# Side-chain swaps in a nanobody against a GIY-YIG protein

The target is a GIY-YIG domain-containing protein from the PVC group, or possibly one domain of it: MYFVYILYCPETGLSYVGHTSHLILRYYEHRDGMSRWTRRMRSPFLVYWEHFESRSEAMRREKYFKHGCGFRVRGEIIQRFTVEWM

The starting nanobody, numbered sequentially along its chain: QVQLQESGGGLVQAGESLRLSCAASGGTFIIDLMGWFRQAPGKEREFVASIDVETGGTYAMDFVKGRFTISRDNSKNTLYLQMNSLKPEDTAVYYCAALARPRYSSVLAAKLYWGQGTQVTVSS

Here is the predicted structure of the unmutated complex.
């Protein structure tokens, strides 16, 4: 089982996309500042995640969110989070 | 608000077993994942094991593999950690954690919630 996830920090406006097989551990690591990419994100929110059966599917979905139409969808996800949770 | 309440900690001898429980409440939330962390005196909080509520899939760190078993009773919304062959280095405050979201939310956002912790002390 694999996950694709999106982190968002409202204070900085930064977001991050990743994949993992261990979502709770990985999210904790991001909040603790162990990841170089999320070190500047103080207390990031987990704003989206989804399951995949294979790593290759998860990697393909991660790449989708990083470019093109997928990047635009990422913005929409973040917008809906800010409206509902904030 | 998810409320997590640990129990089952205590003082035991090396080689003995303990079972920790974590009762989750907060009927307006969906819990997606649950896990156990621990924190020994003077050390950073460290991940022990987790379980995916939907699939039942588990993951545990190598340092407890074969000794600790994570499980969950879905009907009682209760997480367990069976700790066998306990060692003095397992002495720590054990924390229940949950990744949860509002039940009626239209988004898949989630927060990491923590219990108050339960002390486990293993003497030689």
């Amino acid at each position: 089982m694999y996950f694709v996830y999106i982190l968002y920090c409202p204070e900085t406006g930064l977001s991050y996309v990743g994949h993992t097989s261990h979502l709770i551990l990985r999210y904790y690591e991001h909040r603790d500042g162990m990841s170089r990419w999320t070190r500047r994100m103080r207390s990031p929110f987990l704003v989206y995640w989804e399951h995949f059966e294979s790593r290759s599917e998860a990697m393909r979905r991660e790449k989708y969110f990083k470019h093109g139409c997928g990047f635009r969808v990422r913005g929409e996800i973040i917008q809906r989070f800010t409206v509902e949770w904030m | 608000q998810v409320q997590l309440q640990e129990s089952g900690g205590g003082l035991v001898q090396a080689g003995e077993s303990l079972r920790l429980s974590c009762a989750a409440s907060g009927g307006t939330f969906i819990i997606d994942l649950m896990g156990w962390f621990r924190q020994a005196p003077g050390k950073e909080r460290e991940f022990v094991a987790s379980i995916d509520v939907e699939t039942g899939g588990t993951y545990a760190m190598d340092f407890v593999k074969g000794r600790f078993t994570i499980s969950r009773d879905n009907s009682k919304n209760t997480l367990y950690l069976q700790m066998n062959s306990l060692k003095p280095e397992d002495t720590a405050v054990y924390y229940c954690a949950a990744l949860a979201r509002p039940r009626y939310s239209s988004v898949l956002a989630a927060k990491l919630y923590w219990g108050q912790g339960t002390q486990v002390t293993v003497s030689s």

All structures and binding outcomes here are computer predictions, not measurements.

## CDR3 and the neighboring loops

Would a variant with serine 106 to threonine and lysine 111 to phenylalanine, both in CDR3, be predicted to bind more weakly than the starting design, or more strongly?

Result: More strongly, most likely, and it becomes the incumbent, the best design so far. Thr106 keeps serine's backbone and side-chain hydrogen bonds to target Glu84. Lys111 touched only target Trp85, whereas Phe111 also reaches target Phe45. A ring plausibly suits these aromatic neighbors, though the swaps share the credit.

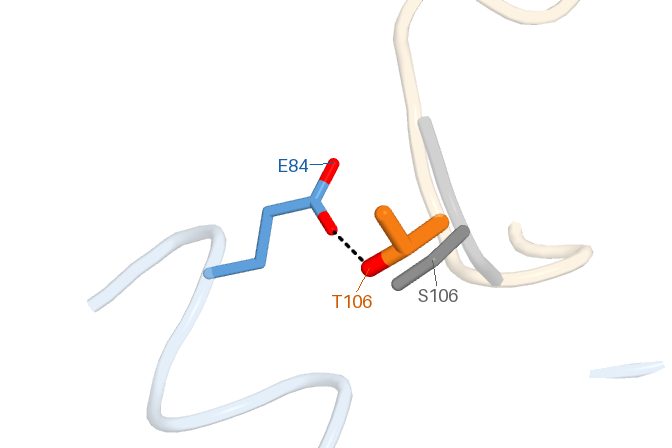
Serine 106 to threonine beside target Glu84, with the old side chain gray, the new one orange and the target blue. The close-ups each come from a single predicted structure, whose polar contacts are dashed; the text follows the consensus of the predictions, so the two can differ.

Is swapping tyrosine 59 to glutamate in CDR2 and alanine 110 to tryptophan in CDR3 likely to hurt the interaction?

Result: Yes, predicted binding falls, so the incumbent stays. Glu59 keeps tyrosine's contact with target His22 and adds a hydrogen bond. Trp110 retains the backbone bond to target Leu46 and spreads across Val47, Tyr48 and Trp49. However, binder Pro102 loses target Trp85 and binder Ser105 loses target Glu84, so the bulky ring may displace the loop.

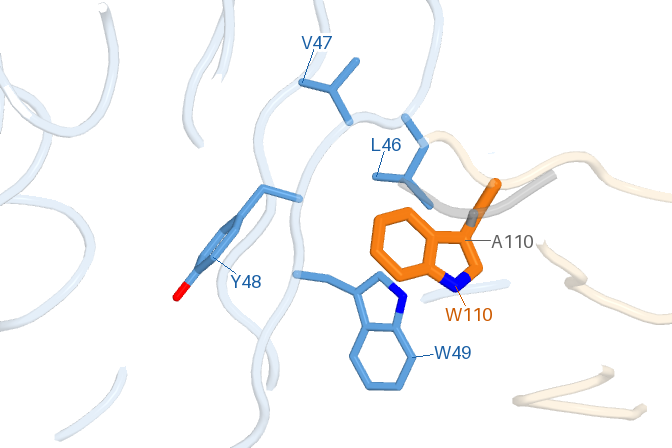
Alanine 110 to tryptophan with target Leu46, Val47, Tyr48 and Trp49.

Is predicted binding preserved with leucine 33 to phenylalanine in CDR1 and serine 50 to threonine in CDR2?

Result: Preserved and improved, and both swaps carry forward. Phe33 keeps leucine's contacts with target Phe3 and Leu23 and adds Trp49. Ser50 only grazed target Ile24, while Thr50, with an extra methyl group, rests against it. Either may help fill this hydrophobic patch.

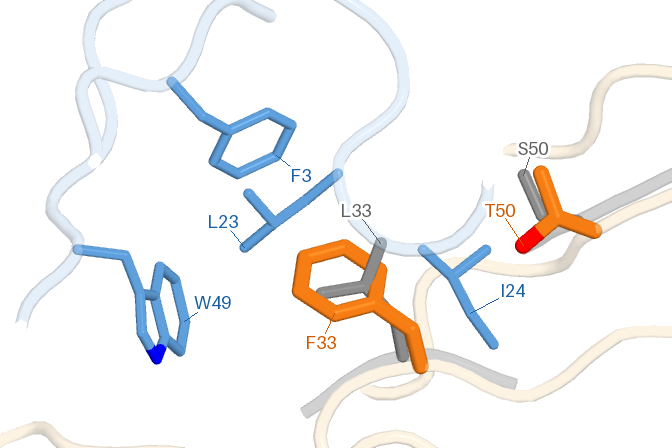
Leucine 33 to phenylalanine and serine 50 to threonine with target Phe3, Leu23, Ile24 and Trp49.

## Around the target's Glu84 and Trp85

Could tyrosine 104 to glycine and alanine 109 to valine, both in CDR3, weaken the interaction?

Result: Unlikely; predicted binding stays similar, and the incumbent stands. Gly104 gives up tyrosine's packing on target Trp85 and just brushes Glu84. Val109 keeps alanine's contact with target Phe81 but trades Val47 for Trp85. A loss and a gain may be cancelling.

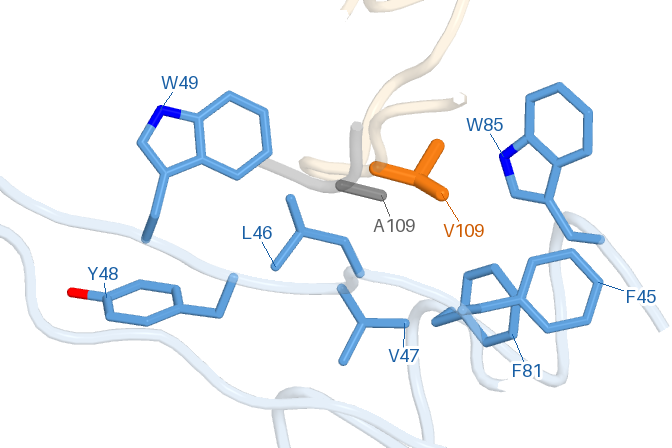
Alanine 109 to valine with target Phe45 through Trp49, Phe81 and Trp85.

Would glycine 35 to leucine in CDR1, with proline 102 to methionine in CDR3, make predicted binding weaker or stronger?

Result: Much weaker, most likely, and both swaps are dropped. In the incumbent, Gly35 skims target Ile24 and Pro102 lies against target Trp85. The variant cannot be placed reliably on the target, so its contacts are unknown. Leucine may lack room, or the loop may need proline's rigidity.

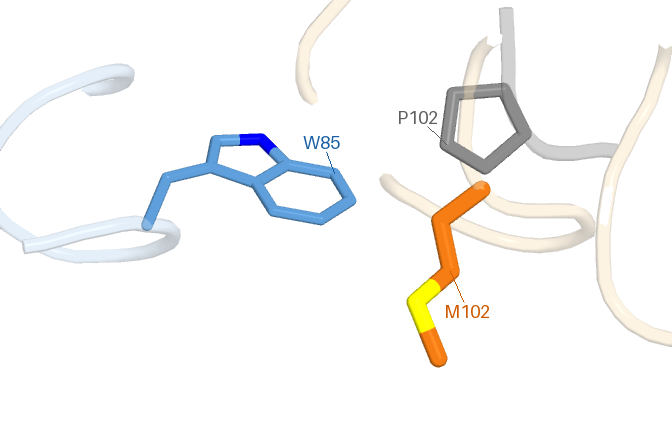
Proline 102 to methionine with target Trp85.

Is threonine 106 to asparagine likely to hurt the interaction?

Result: No, predicted binding stays about the same, and the incumbent remains. Asn106 keeps the backbone hydrogen bond to target Glu84 but loses threonine's side-chain bond, and binder Tyr104 leaves target Trp85. That side-chain bond seems dispensable here.

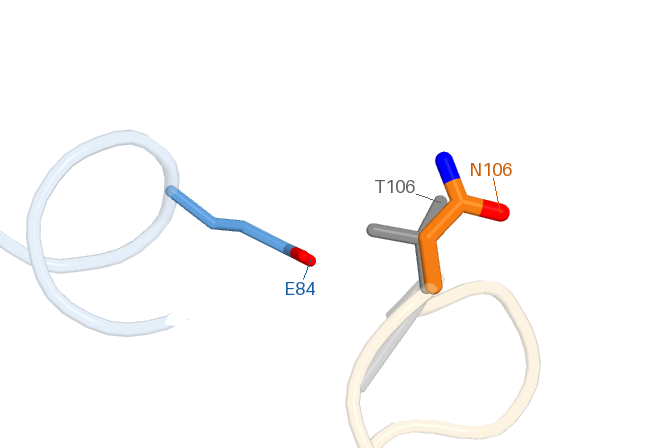
Threonine 106 to asparagine with target Glu84.

Is predicted binding preserved with serine 105 to phenylalanine in CDR3?

Result: Yes, essentially, though the swap is not kept. Serine's hydrogen bond to target Glu84 gives way to ring contacts with Phe81, Glu84 and Trp85. Binder Pro102 and Tyr104 both lose target Trp85, so the ring may simply replace existing packing.

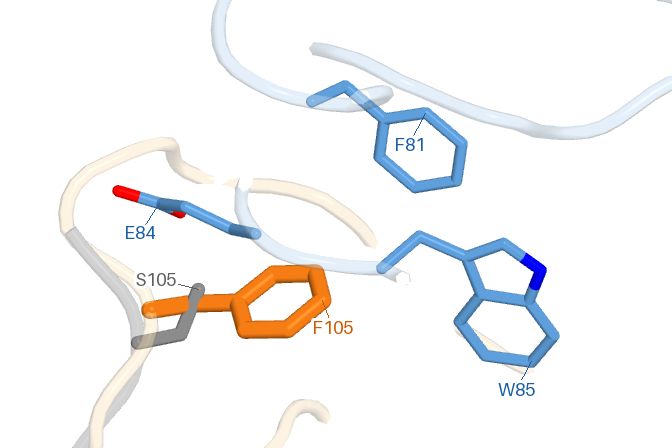
Serine 105 to phenylalanine with target Phe81, Glu84 and Trp85.

Could alanine 109 to valine, on its own, weaken the interaction?

Result: Unlikely; it is predicted to strengthen it, and this variant becomes the incumbent. Val109 again trades target Val47 for Trp85 while holding Phe81, plausibly fitting these rings better than alanine. Binder Ser105 gains a hydrogen bond to target Trp85, and binder Arg101 replaces binder Asp32 and Phe33 against target Trp49. In hindsight, removing the binder's Tyr104 probably masked valine's benefit.

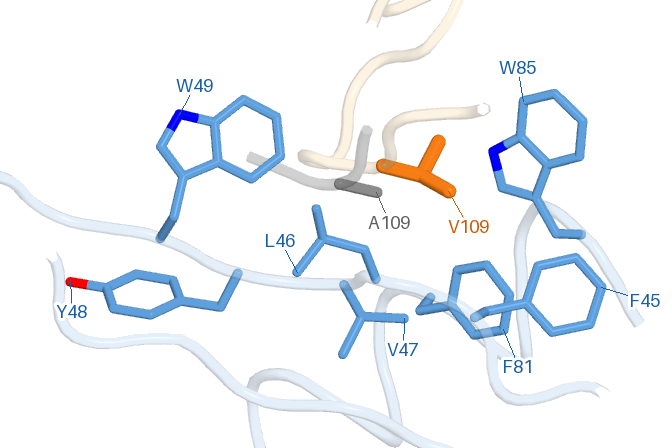
Alanine 109 to valine alone, with target Phe45 through Trp49, Phe81 and Trp85.

## Along the target's Phe45 to Trp49 strand

Would phenylalanine 33 to leucine with phenylalanine 111 to lysine be predicted to bind more weakly than the incumbent, or more strongly?

Result: Far more weakly, so both phenylalanines stay. Leu33 holds target Phe3 and Leu23 but loses Ile24, which binder Thr50 also leaves. Lys111 holds target Trp85 but loses Phe45. Two hydrophobic patches thin out together, so neither swap can be blamed alone.

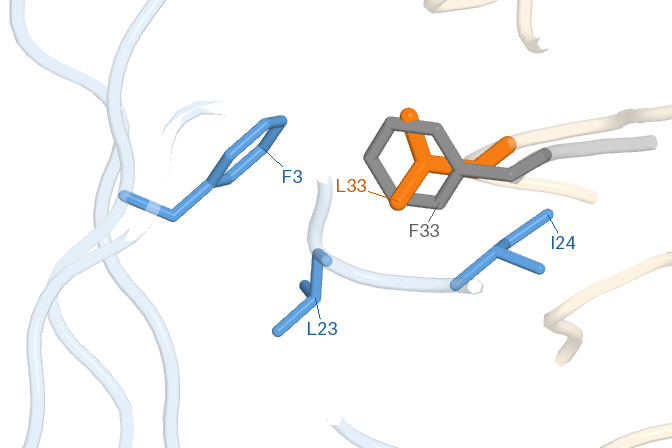
Phenylalanine 33 to leucine with target Phe3, Leu23 and Ile24.

Are arginine 101 to phenylalanine and phenylalanine 111 to valine, both in CDR3, likely to hurt the interaction?

Result: Yes, predicted binding drops sharply, and the incumbent stays. Phe101 lies on target Trp49, as arginine did. Val111 makes no lasting contact, abandoning target Phe45 and Trp85, and binder Pro102 and Tyr104 also lose that tryptophan. Valine's short reach is the likelier cause.

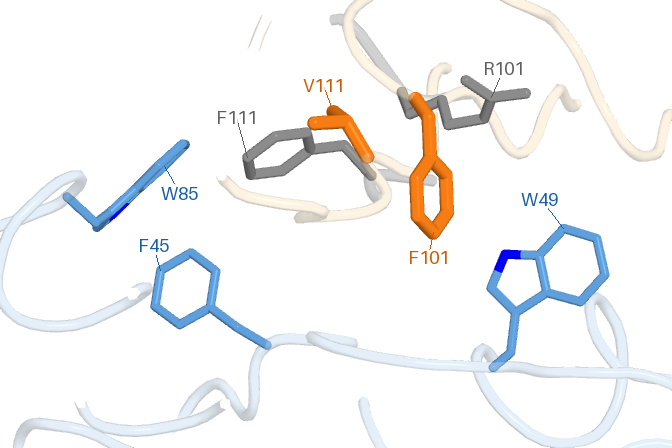
Arginine 101 to phenylalanine and phenylalanine 111 to valine with target Phe45, Trp49 and Trp85.

Is predicted binding preserved with threonine 106 to serine and phenylalanine 111 to lysine?

Result: No, it is greatly reduced, and neither swap is kept. Ser106 hydrogen-bonds to target Arg80 and Glu84 but lacks threonine's backbone bond. Lys111 again touches target Trp85 without Phe45. Since position 106 tolerated asparagine, suspicion falls mainly on the lost ring.

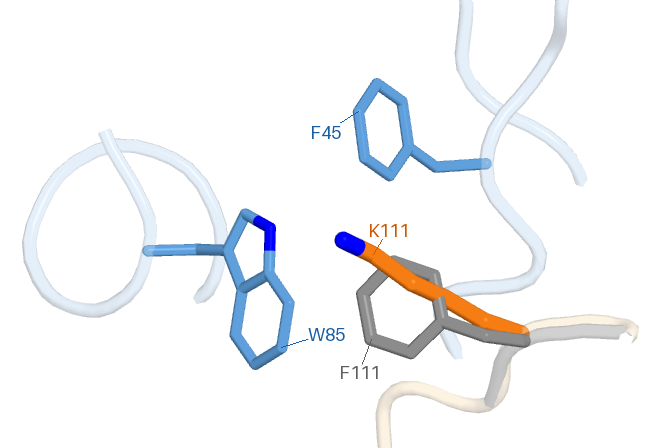
Phenylalanine 111 to lysine with target Phe45 and Trp85.

Could glycine 57 to serine in CDR2 and alanine 110 to glycine in CDR3 weaken the interaction?

Result: Unlikely; predicted binding stays similar, and the incumbent holds. Position 57 has no consistent target contact either way. Gly110 loses alanine's packing on target Leu46 and Trp49 but keeps the backbone bond to Leu46, suggesting that the methyl group adds little.

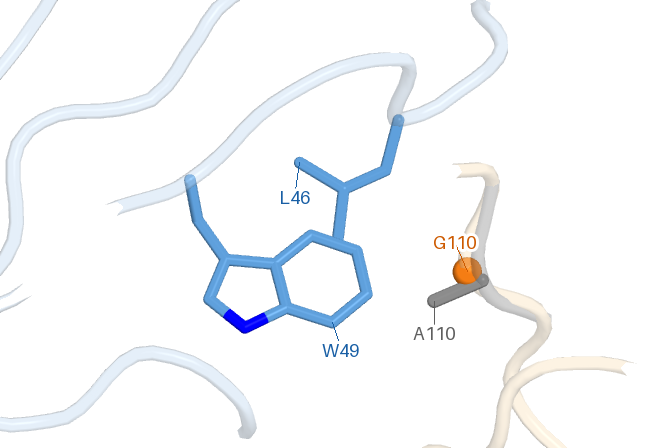
Alanine 110 to glycine with target Leu46 and Trp49.

## The target's two helical surfaces

Would serine 105 to asparagine with leucine 112 to isoleucine, both in CDR3, make predicted binding weaker or stronger?

Result: Weaker, most likely, so the incumbent stays. Asn105 loses serine's hydrogen bonds to target Glu84 and Trp85, and the backbone bonds from binder Thr106 and Val107 to that glutamate also vanish. Ile112, branched nearer the backbone than leucine, keeps target Tyr27 and Tyr28 but misses Ile24. Either loss could matter.

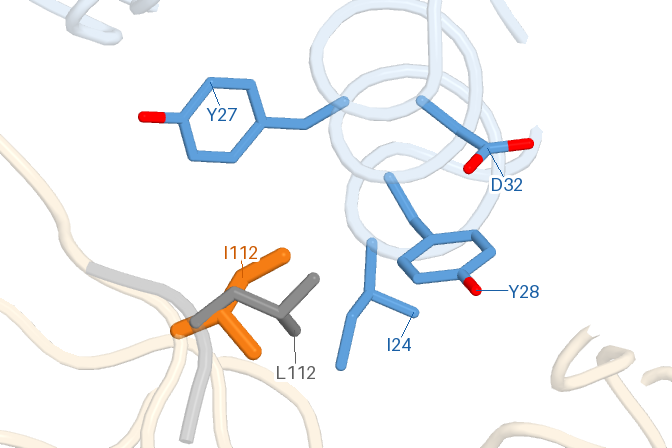
Leucine 112 to isoleucine with target Ile24, Tyr27, Tyr28 and Asp32.

Is leucine 99 to phenylalanine in CDR3 likely to hurt the interaction?

Result: Yes, predicted binding falls, and leucine stays. Phe99 keeps leucine's contacts with target Leu23, Ile24, Tyr27 and Leu46 and adds Trp49. The contacts do not explain the decline; the ring may crowd a site that leucine already fills.

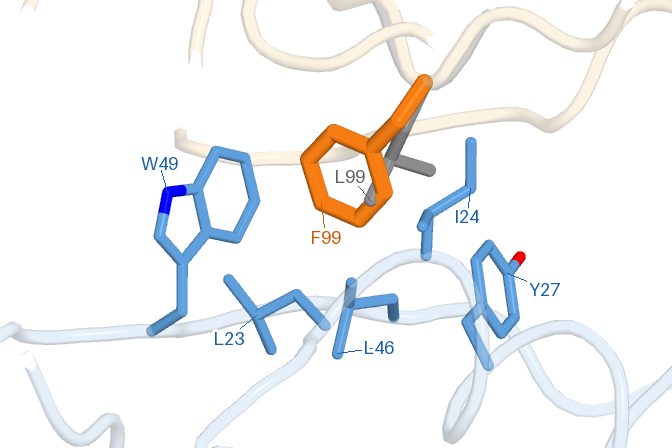
Leucine 99 to phenylalanine with target Leu23, Ile24, Tyr27, Leu46 and Trp49.

Is predicted binding preserved with phenylalanine 33 to tryptophan and glycine 35 to aspartate, both in CDR1?

Result: No, it is much reduced, and both are discarded. Trp33 keeps target Leu23 and Ile24 but exchanges Phe3 for Trp49. Where glycine skimmed target Ile24, Asp35 hydrogen-bonds to Tyr28. Binder Arg45 loses its backbone bond to that tyrosine, and binder Leu99 leaves target Leu23 and Leu46. Added bulk or a poorly accommodated charge may shift the binder.

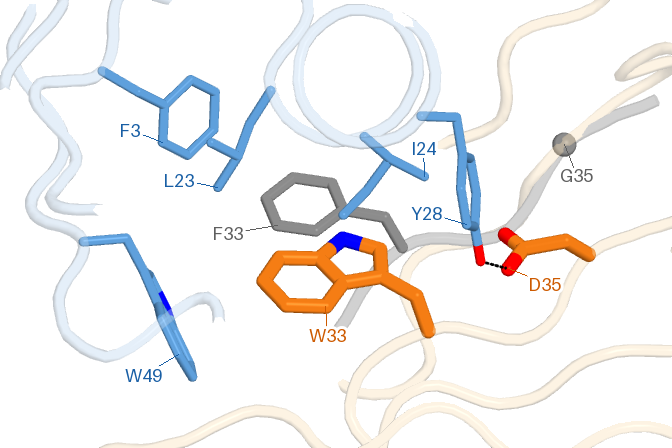
Phenylalanine 33 to tryptophan and glycine 35 to aspartate with target Phe3, Leu23, Ile24, Tyr28 and Trp49.

Could valine 107 to alanine and phenylalanine 111 to tyrosine, both in CDR3, weaken the interaction?

Result: Yes, the predicted weakening is large, and the incumbent stands. Ala107 keeps target Arg80 and the backbone bond to Glu84 but loses valine's packing on that glutamate. Tyr111 keeps target Phe45 but loses Trp85, as do binder Pro102 and Tyr104. Tyrosine's hydroxyl may fit poorly, though the smaller alanine could also be responsible.

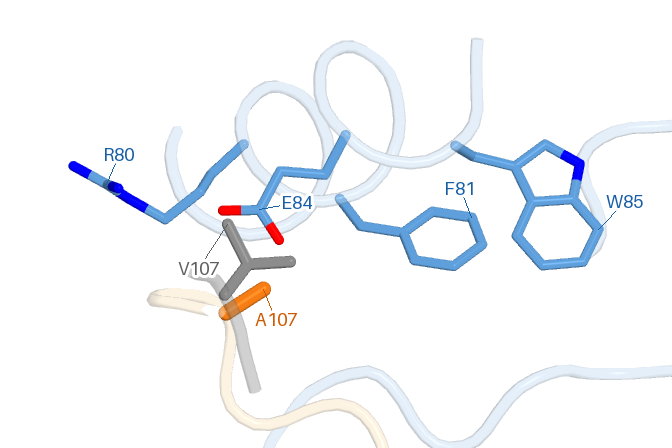
Valine 107 to alanine with target Arg80, Phe81, Glu84 and Trp85.

## What this target wants from a binder

The best design carries Phe33, Thr50, Thr106, Val109 and Phe111, and is predicted to bind far better than the start: QVQLQESGGGLVQAGESLRLSCAASGGTFIIDFMGWFRQAPGKEREFVATIDVETGGTYAMDFVKGRFTISRDNSKNTLYLQMNSLKPEDTAVYYCAALARPRYSTVLVAFLYWGQGTQVTVSS

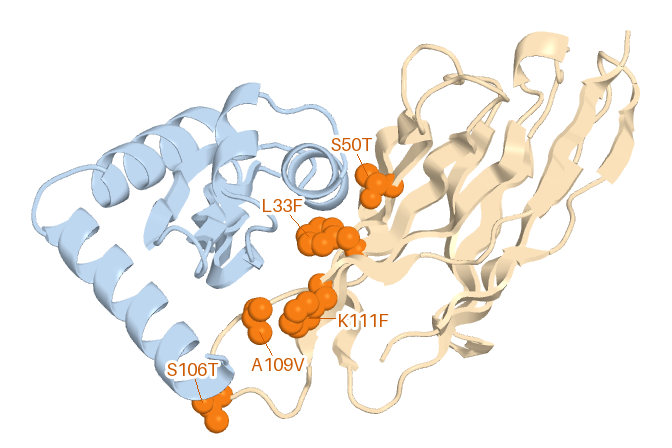
The final complex, with the target pale blue, the binder pale orange and side chains that differ from the start as orange spheres.

The predictions favor close hydrophobic packing around target Trp85. Binder Val109, the only gain isolated to one swap, touches it and target Phe81, while binder Pro102 and Tyr104 add cover. Binder Phe111 spans target Phe45 and Trp85, and every variant replacing it fares far worse, although each includes a second swap.

Along target Leu23 to Tyr28, the predictions favor Phe33, Thr50, Leu99 and Leu112 in the binder, supported by its untested framework residues Phe37, Arg45, Phe47 and Trp114. The favored design also hydrogen-bonds to target Glu84 through binder positions 105 to 107, and to target Leu46 through the backbone of binder position 110, where a small residue suffices.

The predictions discourage phenylalanine at binder position 99 and, less certainly because the swaps are paired, tryptophan at 33 or 110 and leucine or aspartate at 35. Extra contacts are no gain in themselves, especially when they displace existing ones.